The target is a helix-turn-helix transcriptional regulator from Acinetobacter, or possibly one domain of it. Its site is mostly helical, with neighboring loops, and mixes charged, polar and hydrophobic side chains. The binder is a nanobody, and numbering is sequential along each chain.

Target sequence: MTYKDEFFPLEGTLFLEKCAALIKEERLSRKLRQQDICEMVNISLSTFKRLEQASPKVELGSFIKVLWYLNILDDISKVLPTPNKDIDSQRVRLKKISWEDF

Starting nanobody: QVQLQESGGGLVQAGGSLRLSCKASGISFSNFDTTWYRQAPGKERELVALIKSNGSTNTVDSVKGRFTISRDNVQNTVYLEMNNLKPEDTAVYYCNANPSRGRDDYWGQGTQVTVSS

Modelled complex:
């Protein structure tokens, strides 16, 4: 037990473990060293090792670049629904009670 | 039978330009990620540039701004345009086509690029 006791959802942990397994599987099937991917997408080796260890602490851009290189990102993108809601406002504002309302 | 054939290499003076070609038969490059590698004598093979099946590209930092990878799907050919060449770019350049997800990749025979000072 070397982790801190801070909230991280179990579903997120399982997702990261699946991504790490896919990353490792695809890298090895292409006969690539971790360093080869690091050079192509410009991340450190320590960052790449944390990705294959399913760390939730890896910077999002680094995670995305590795998924992109290995063609995993396209698979994920295809299952996301297209945004299509008609939104009347670009931000949410709290209503204020003003003297005009009384 | 799948073949990748590189061409366009040769001798060029520093500051010059070359365009390498990799022509495929037996596969369509639109279904493959294609990578140019290079290997200088006594050195390990290194990645240089990538074009993904969907057309996205990247190059390693050492050649960024000087080398451009592109693809012509009609000619079934991937190119590496090399500008502002330096003696350290001297190497055999190899074309690699990788199918998605765990299948065997294909390699060309290589083409020599020599940059004189």

All structures and outcomes here are computed, not measured, and real binding may differ.

At the start, nanobody D33 in CDR1 and K52 in CDR2 hydrogen bond to target N71. Nanobody L47, L50, S56 and V60 lie against a patch that includes target M40, W68 and Y69, while CDR3 reaches target E26 and R30. Each trial builds on the best design so far and is compared with it. Mutations are always in the nanobody.

Trial 1 changes N to Y at position 54 in CDR2 and S to Q at position 100 in CDR3. The predicted effect is neutral. Both original residues only graze the target. Y54 gains a hydrogen bond to target W68 and Q100 rests against target N71, but nanobody S56 loses its packing on W68. The gains and the loss may cancel, and the starting design stays.

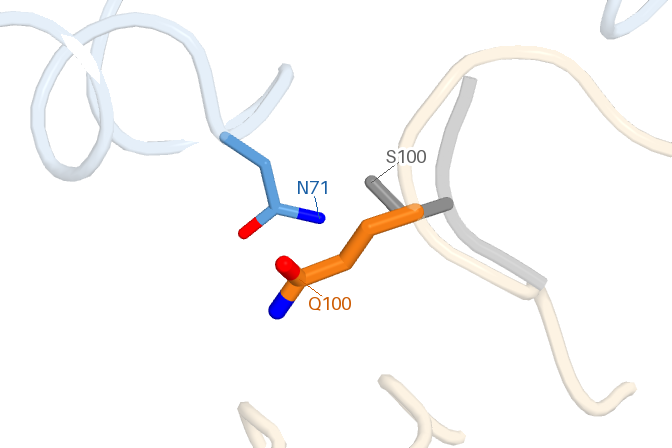
S to Q at position 100 near target N71, with the old side chain gray, the new one orange and target residues blue. Throughout, dashed lines are the polar contacts of just the one model drawn; only those that persist from model to model count as bonds in the text.

Trial 2 combines D to R at position 33 with S to A at position 56. The pair ranks worse. D33 had hydrogen bonded to target N71 and S56 had packed on target W68, but the variant has no reliable docked position. Swapping a short acid for a long base is the more drastic change, though the two mutations cannot be separated.

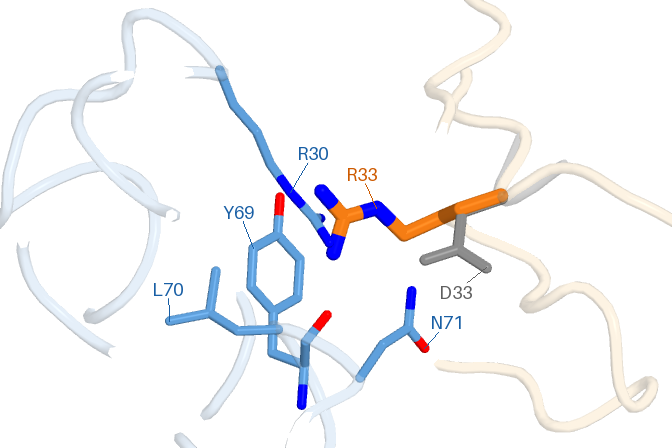
D to R at position 33, overlaid on the earlier pose, with target R30, Y69, L70 and N71.

Trial 3 makes D to A at position 33 and T to Y at position 57 in CDR2, and is computed to be unfavorable. Alanine has no side chain group to bond with target N71, while tyrosine adds bulk where T57 only brushed target W68. The placement of the nanobody becomes uncertain, and either mutation could be responsible.

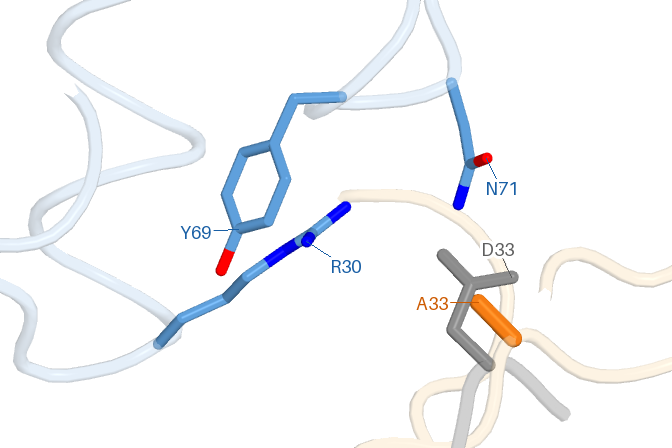
D to A at position 33, with target R30, Y69 and N71.

Trial 4, L to I at position 50, is predicted to boost binding. Isoleucine packs on the same target residues as leucine: M40, W68 and Y69. Nearby, nanobody S56 trades packing on W68 for a hydrogen bond to it. Branching closer to the backbone may fit this hydrophobic patch better, although the contacts hardly distinguish the isomers. I50 is carried forward.

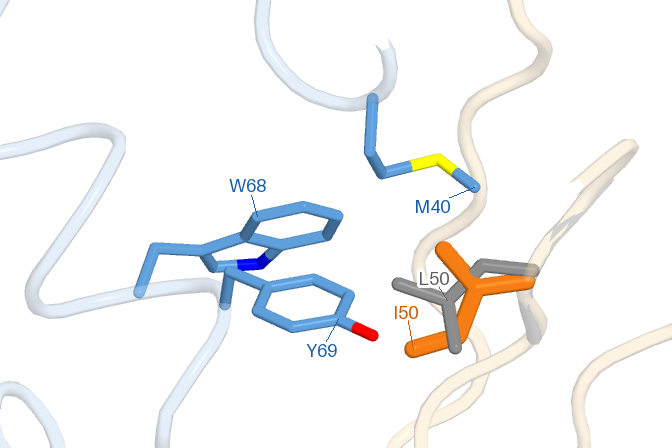
L to I at position 50, with target M40, W68 and Y69.

Trial 5 tests D to L at position 33 alone, and the predicted effect is strongly negative. Leucine resembles aspartate in shape but cannot make its hydrogen bond to target N71, and no trustworthy complex emerges. This isolates position 33 and suggests that its small polar, charged group helps seat the nanobody.

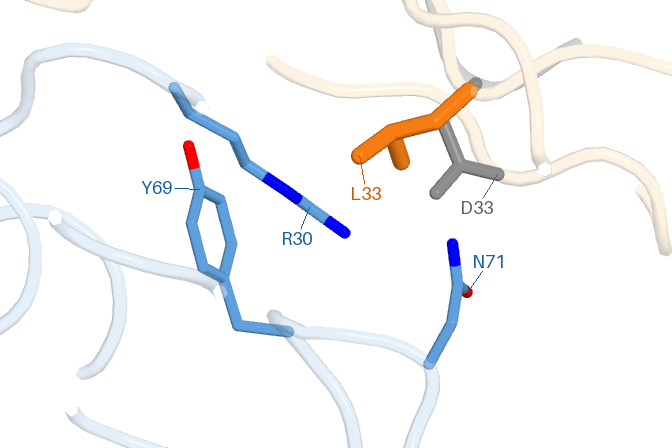
D to L at position 33, overlaid on the earlier pose, with target R30, Y69 and N71.

Trial 6, N to L at position 58 in CDR2, is disfavored by the calculation. N58 hydrogen bonds to the backbone of target M40 and packs on target W68. Leucine gives up that bond and lies against target M40, V41 and W68, and the bond from nanobody S56 to W68 also disappears. With these neighbors, the added packing apparently does not repay the lost polar contacts.

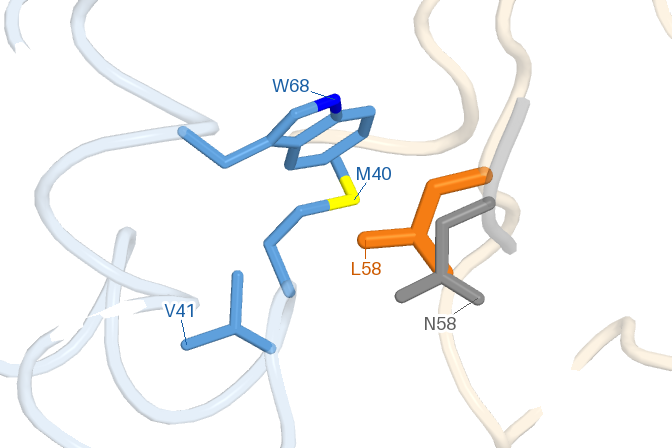
N to L at position 58, with target M40, V41 and W68.

Trial 7 pairs S to Y at position 56 with R to K at position 103 in CDR3, and ranks worse. Tyrosine packs on target W68 in place of serine's hydrogen bond. R103 had bonded to target S29, whereas lysine finds no lasting partner. Nanobody N98 gains a bond to target R30 and nanobody R101 settles against target E26, but these seem not to offset the losses.

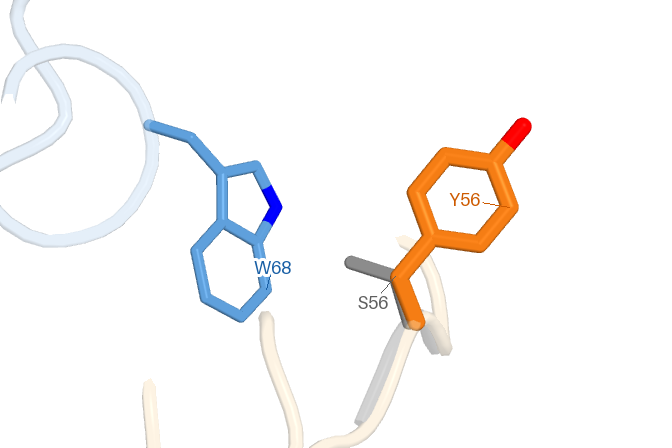
S to Y at position 56, with target W68.

Trial 8, K to M at position 52, is predicted to diminish binding sharply. K52 packs on target W68 and hydrogen bonds to target N71 and to the backbone of W68 and Y69. Methionine offers a similar flexible chain without the charged amino group, and the docking becomes unreliable. That group, donating to backbone carbonyls, probably acts as an anchor.

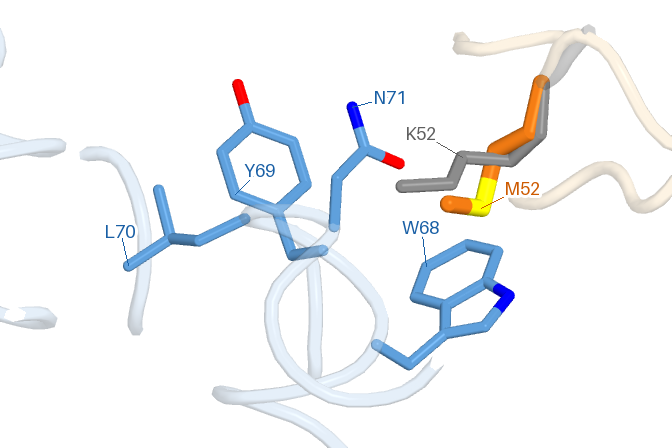
K to M at position 52, overlaid on the earlier pose, with target W68, Y69, L70 and N71.

Trial 9 changes N to G at position 58, and the predicted effect is negative. Glycine removes the side chain that bonded to the backbone of target M40 and leaned on target W68. The nanobody can no longer be placed with confidence, perhaps because the change leaves a gap and loosens the chain.

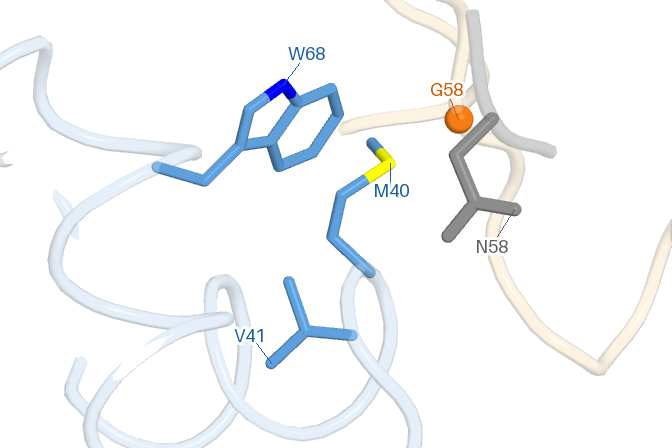
N to G at position 58, with target M40, V41 and W68.

Trial 10, R to N at position 103, ranks about the same. The shorter asparagine only skims target S29, to which arginine had hydrogen bonded. That bond seems to contribute little in this design, and R103 is kept.

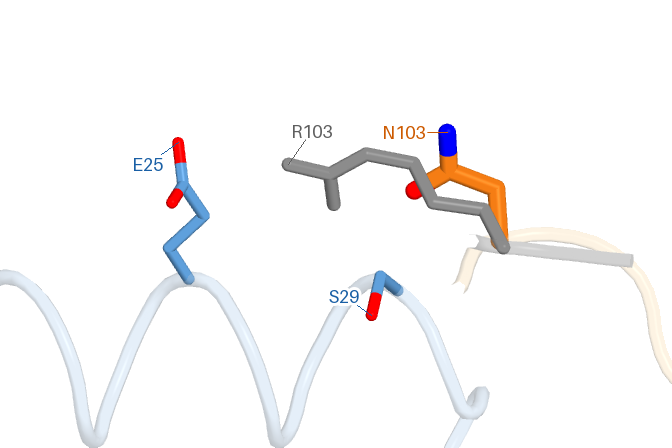
R to N at position 103, with target E25 and S29.

Trial 11 makes S to Q at position 56 and N to Y at position 98 in CDR3. The calculation favors the pair. Q56 preserves the hydrogen bond to target W68. N98 has only slight contact with target R30 by this stage, whereas tyrosine packs on it and hydrogen bonds to target S29. Meanwhile nanobody N58 loses its packing on W68, and nanobody R101 comes near the like charge of target K78. The tyrosine's reach is a plausible source of the gain, but neither mutation is isolated. Both are carried forward.

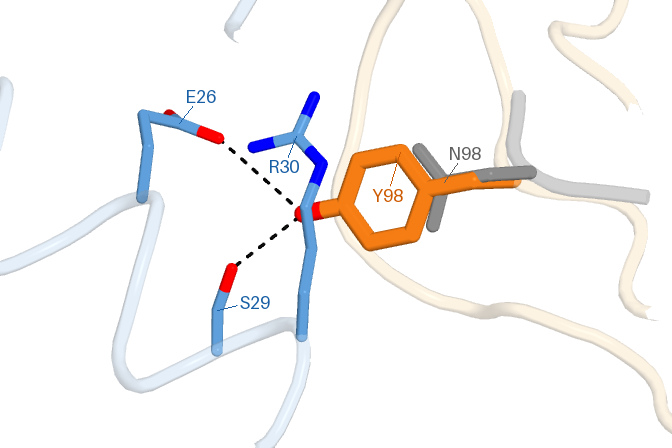
N to Y at position 98, with target E26, S29 and R30.

Trial 12, Y to K at position 98 with P to S at position 99, ranks far worse. Lysine still lies against target R30, now as a like charge, and loses the bond to target S29. Serine gives up proline's rigidity and its faint contact with target N71. Nanobody R103 loses the salt bridges it makes to target E25 and E26 in the best design so far, and nanobody L47 leaves target Y69. Nanobody S100 gains a backbone bond to N71 and nanobody N58 regains packing on target W68, but the rearranged CDR3 appears to fit less well.

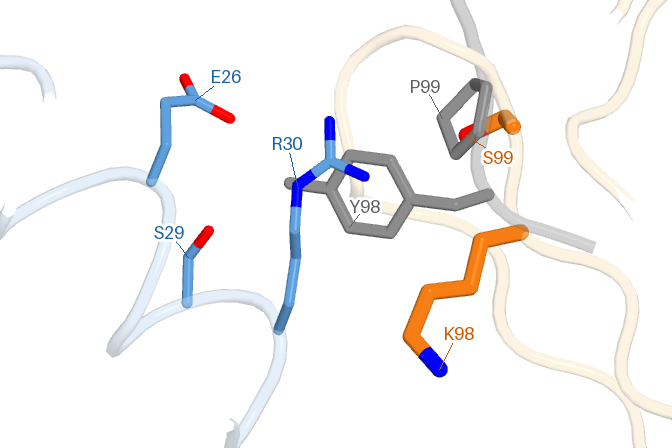
Y to K at position 98 and P to S at position 99, with target E26, S29 and R30.

Trial 13 changes N to Y at position 58 and R to P at position 103, and is computed to be highly unfavorable. N58 had bonded to the backbone of target M40, while R103 had paired with target E25 and E26 and packed on S29. No dependable pose remains. The ring may crowd its site, or proline may distort CDR3 as well as removing its charge pairing.

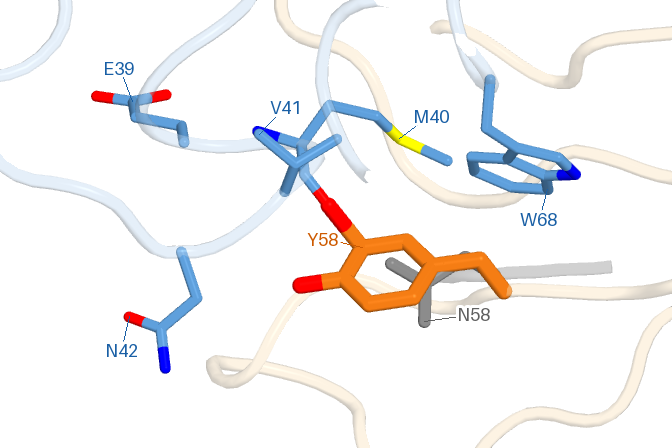
N to Y at position 58, with target E39, M40, V41, N42 and W68.

Trial 14 combines N to L at position 58 with T to A at position 59 in CDR2. The predicted effect is positive. Leucine again exchanges the backbone bond for packing on target M40, V41 and W68. T59 had no stable contact, and alanine just brushes M40. Nanobody L47 and V60 lose packing on target Y69 and E39, respectively. The same leucine was disfavored in trial 6, so context matters: A59, or the Q56 and Y98 acquired since, may make the difference. This time position 56 keeps its bond to W68. L58 and A59 join the best design so far.

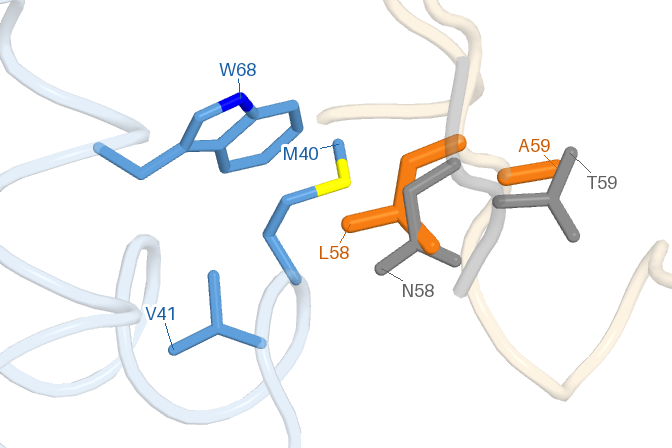
N to L at position 58 and T to A at position 59, with target M40, V41 and W68.

Trial 15 makes I to A at position 50 and Y to F at position 98, and is strongly disfavored by the calculation. I50 packs on target M40 and Y69, while alanine scarcely reaches M40. Phenylalanine stays against target R30 but lacks the hydroxyl with which Y98 now bonds to target E26 and S29. Nanobody L58 and V60 gain packing on target Y69 and E39, respectively, evidently too little to compensate. The cost cannot be divided between the mutations.

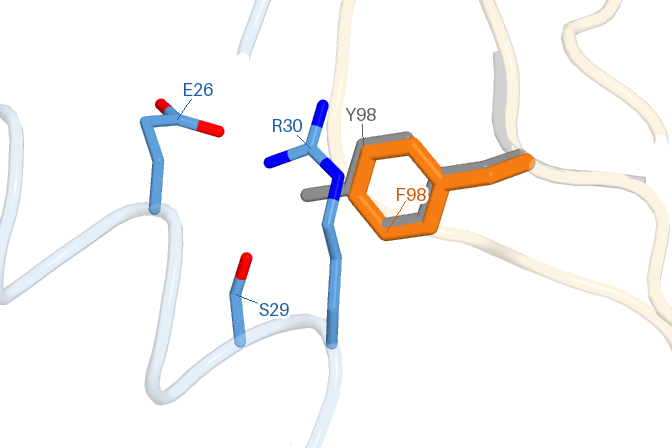
Y to F at position 98, with target E26, S29 and R30.

Trial 16, D to W at position 33 with A to W at position 59, is predicted to diminish binding greatly. Large rings replace the aspartate that bonds to target N71 and the alanine beside target M40. The binding arrangement is left unresolved, and crowding at either position is plausible.

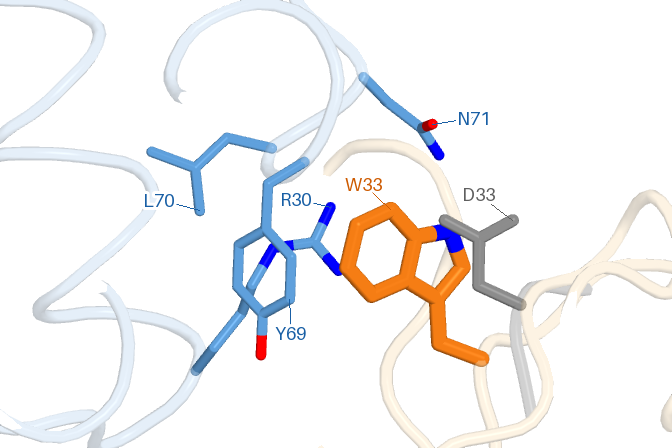
D to W at position 33, with target R30, Y69, L70 and N71.

Trial 17 pairs D to W at position 33 with K to V at position 52. It ranks far worse. The mutations remove both side chains that bond to target N71, along with the lysine's hold on the backbone of target W68 and Y69. The model finds no convincing placement, consistent with the single mutations at these positions.

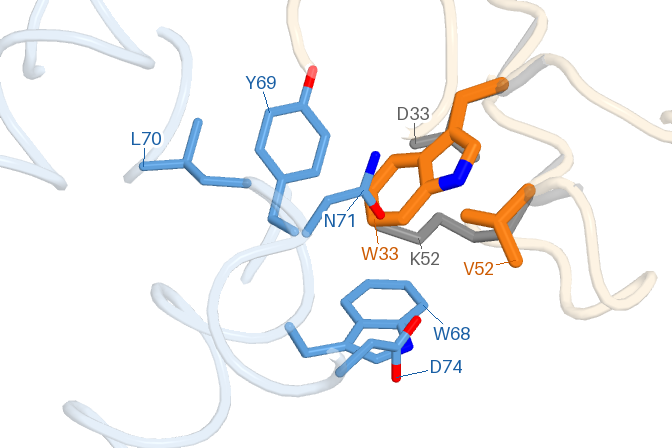
D to W at position 33 and K to V at position 52, overlaid on the earlier pose, with target W68, Y69, L70, N71 and D74.

Trial 18 changes L to Y at position 58 and Y to R at position 98, with a strongly negative predicted effect. L58 had packed on target M40, V41 and W68, and Y98 had engaged target E26, S29 and R30. The variant's pose is too uncertain to read. Tyrosine may be too large at 58, or arginine may be repelled by R30.

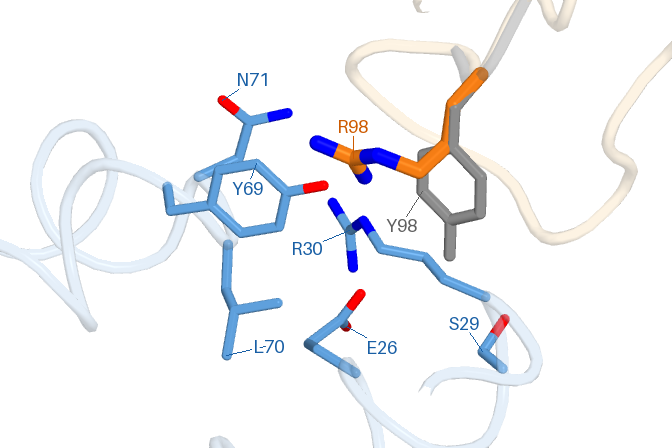
Y to R at position 98, overlaid on the earlier pose, with target E26, S29, R30, Y69, L70 and N71.

Trial 19 makes Q to S at position 56 and Y to E at position 98, and is computed to be very unfavorable. Serine only grazes target W68, losing glutamine's hydrogen bond. Glutamate packs on target R30 and forms a salt bridge with it, but drops the bonds to target E26 and S29. Nanobody R103 also loses its salt bridges to target E25 and E26. Nanobody S100 gains a backbone bond to target N71, and nanobody R101 moves away from target K78. Complementing the charge of R30 evidently does not make up for the combined losses.

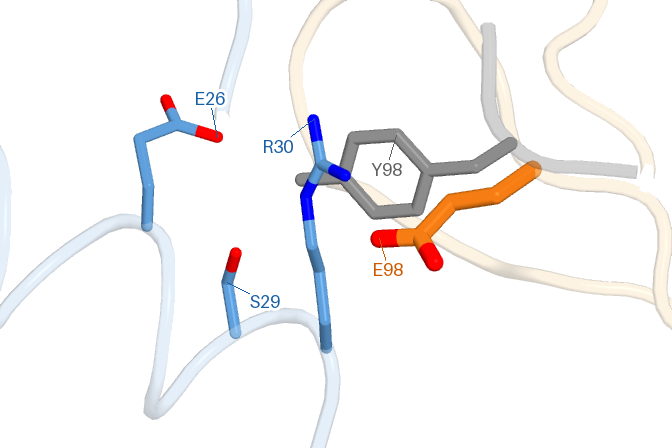
Y to E at position 98, with target E26, S29 and R30.

The best design overall is that of trial 14, carrying I50, Q56, L58, A59 and Y98. It ranks far better than the start, and its interface is predicted with confidence.

Final nanobody: QVQLQESGGGLVQAGGSLRLSCKASGISFSNFDTTWYRQAPGKERELVAIIKSNGQTLAVDSVKGRFTISRDNVQNTVYLEMNNLKPEDTAVYYCNAYPSRGRDDYWGQGTQVTVSS

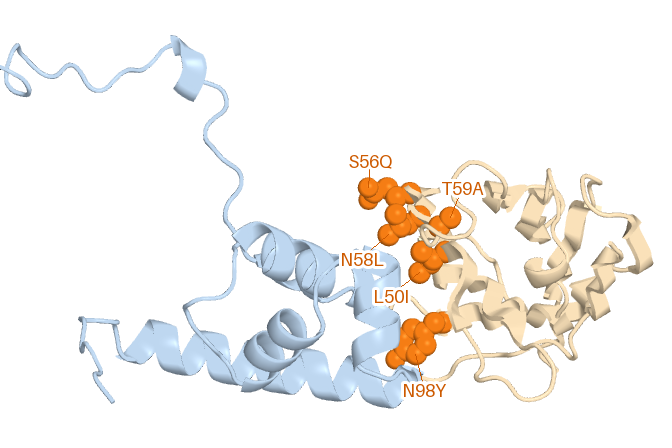
The final complex, with the target pale blue, the nanobody pale orange and side chains that differ from the start as orange spheres.

The predictions favor a polar anchor at target N71 and the backbone of W68 and Y69, supplied by nanobody D33 and K52. Hydrophobic replacements at either position are strongly disfavored, even when similar in size. Beside this anchor, the patch of target M40, V41, W68 and Y69 suits medium aliphatic side chains: isoleucine at nanobody position 50 and leucine at 58, supported by framework L47 and V60. The leucine is favored only in the company of Q56, A59 and Y98, with Q56 hydrogen bonding to target W68. Variants with glycine or tyrosine at 58, or alanine at 50, all rank worse.

At target E26, S29 and R30, the calculations favor tyrosine at nanobody position 98, whose ring packs while its hydroxyl bonds. Designs with phenylalanine or a charged residue there rank far worse, though each carries a second mutation. Nanobody R103 complements target E25 and E26, but its own contribution is uncertain. Above all, the predictions argue against giving up established hydrogen bonds for bulk or an apparent charge match, and they show that a mutation can fare differently once the residues around it change.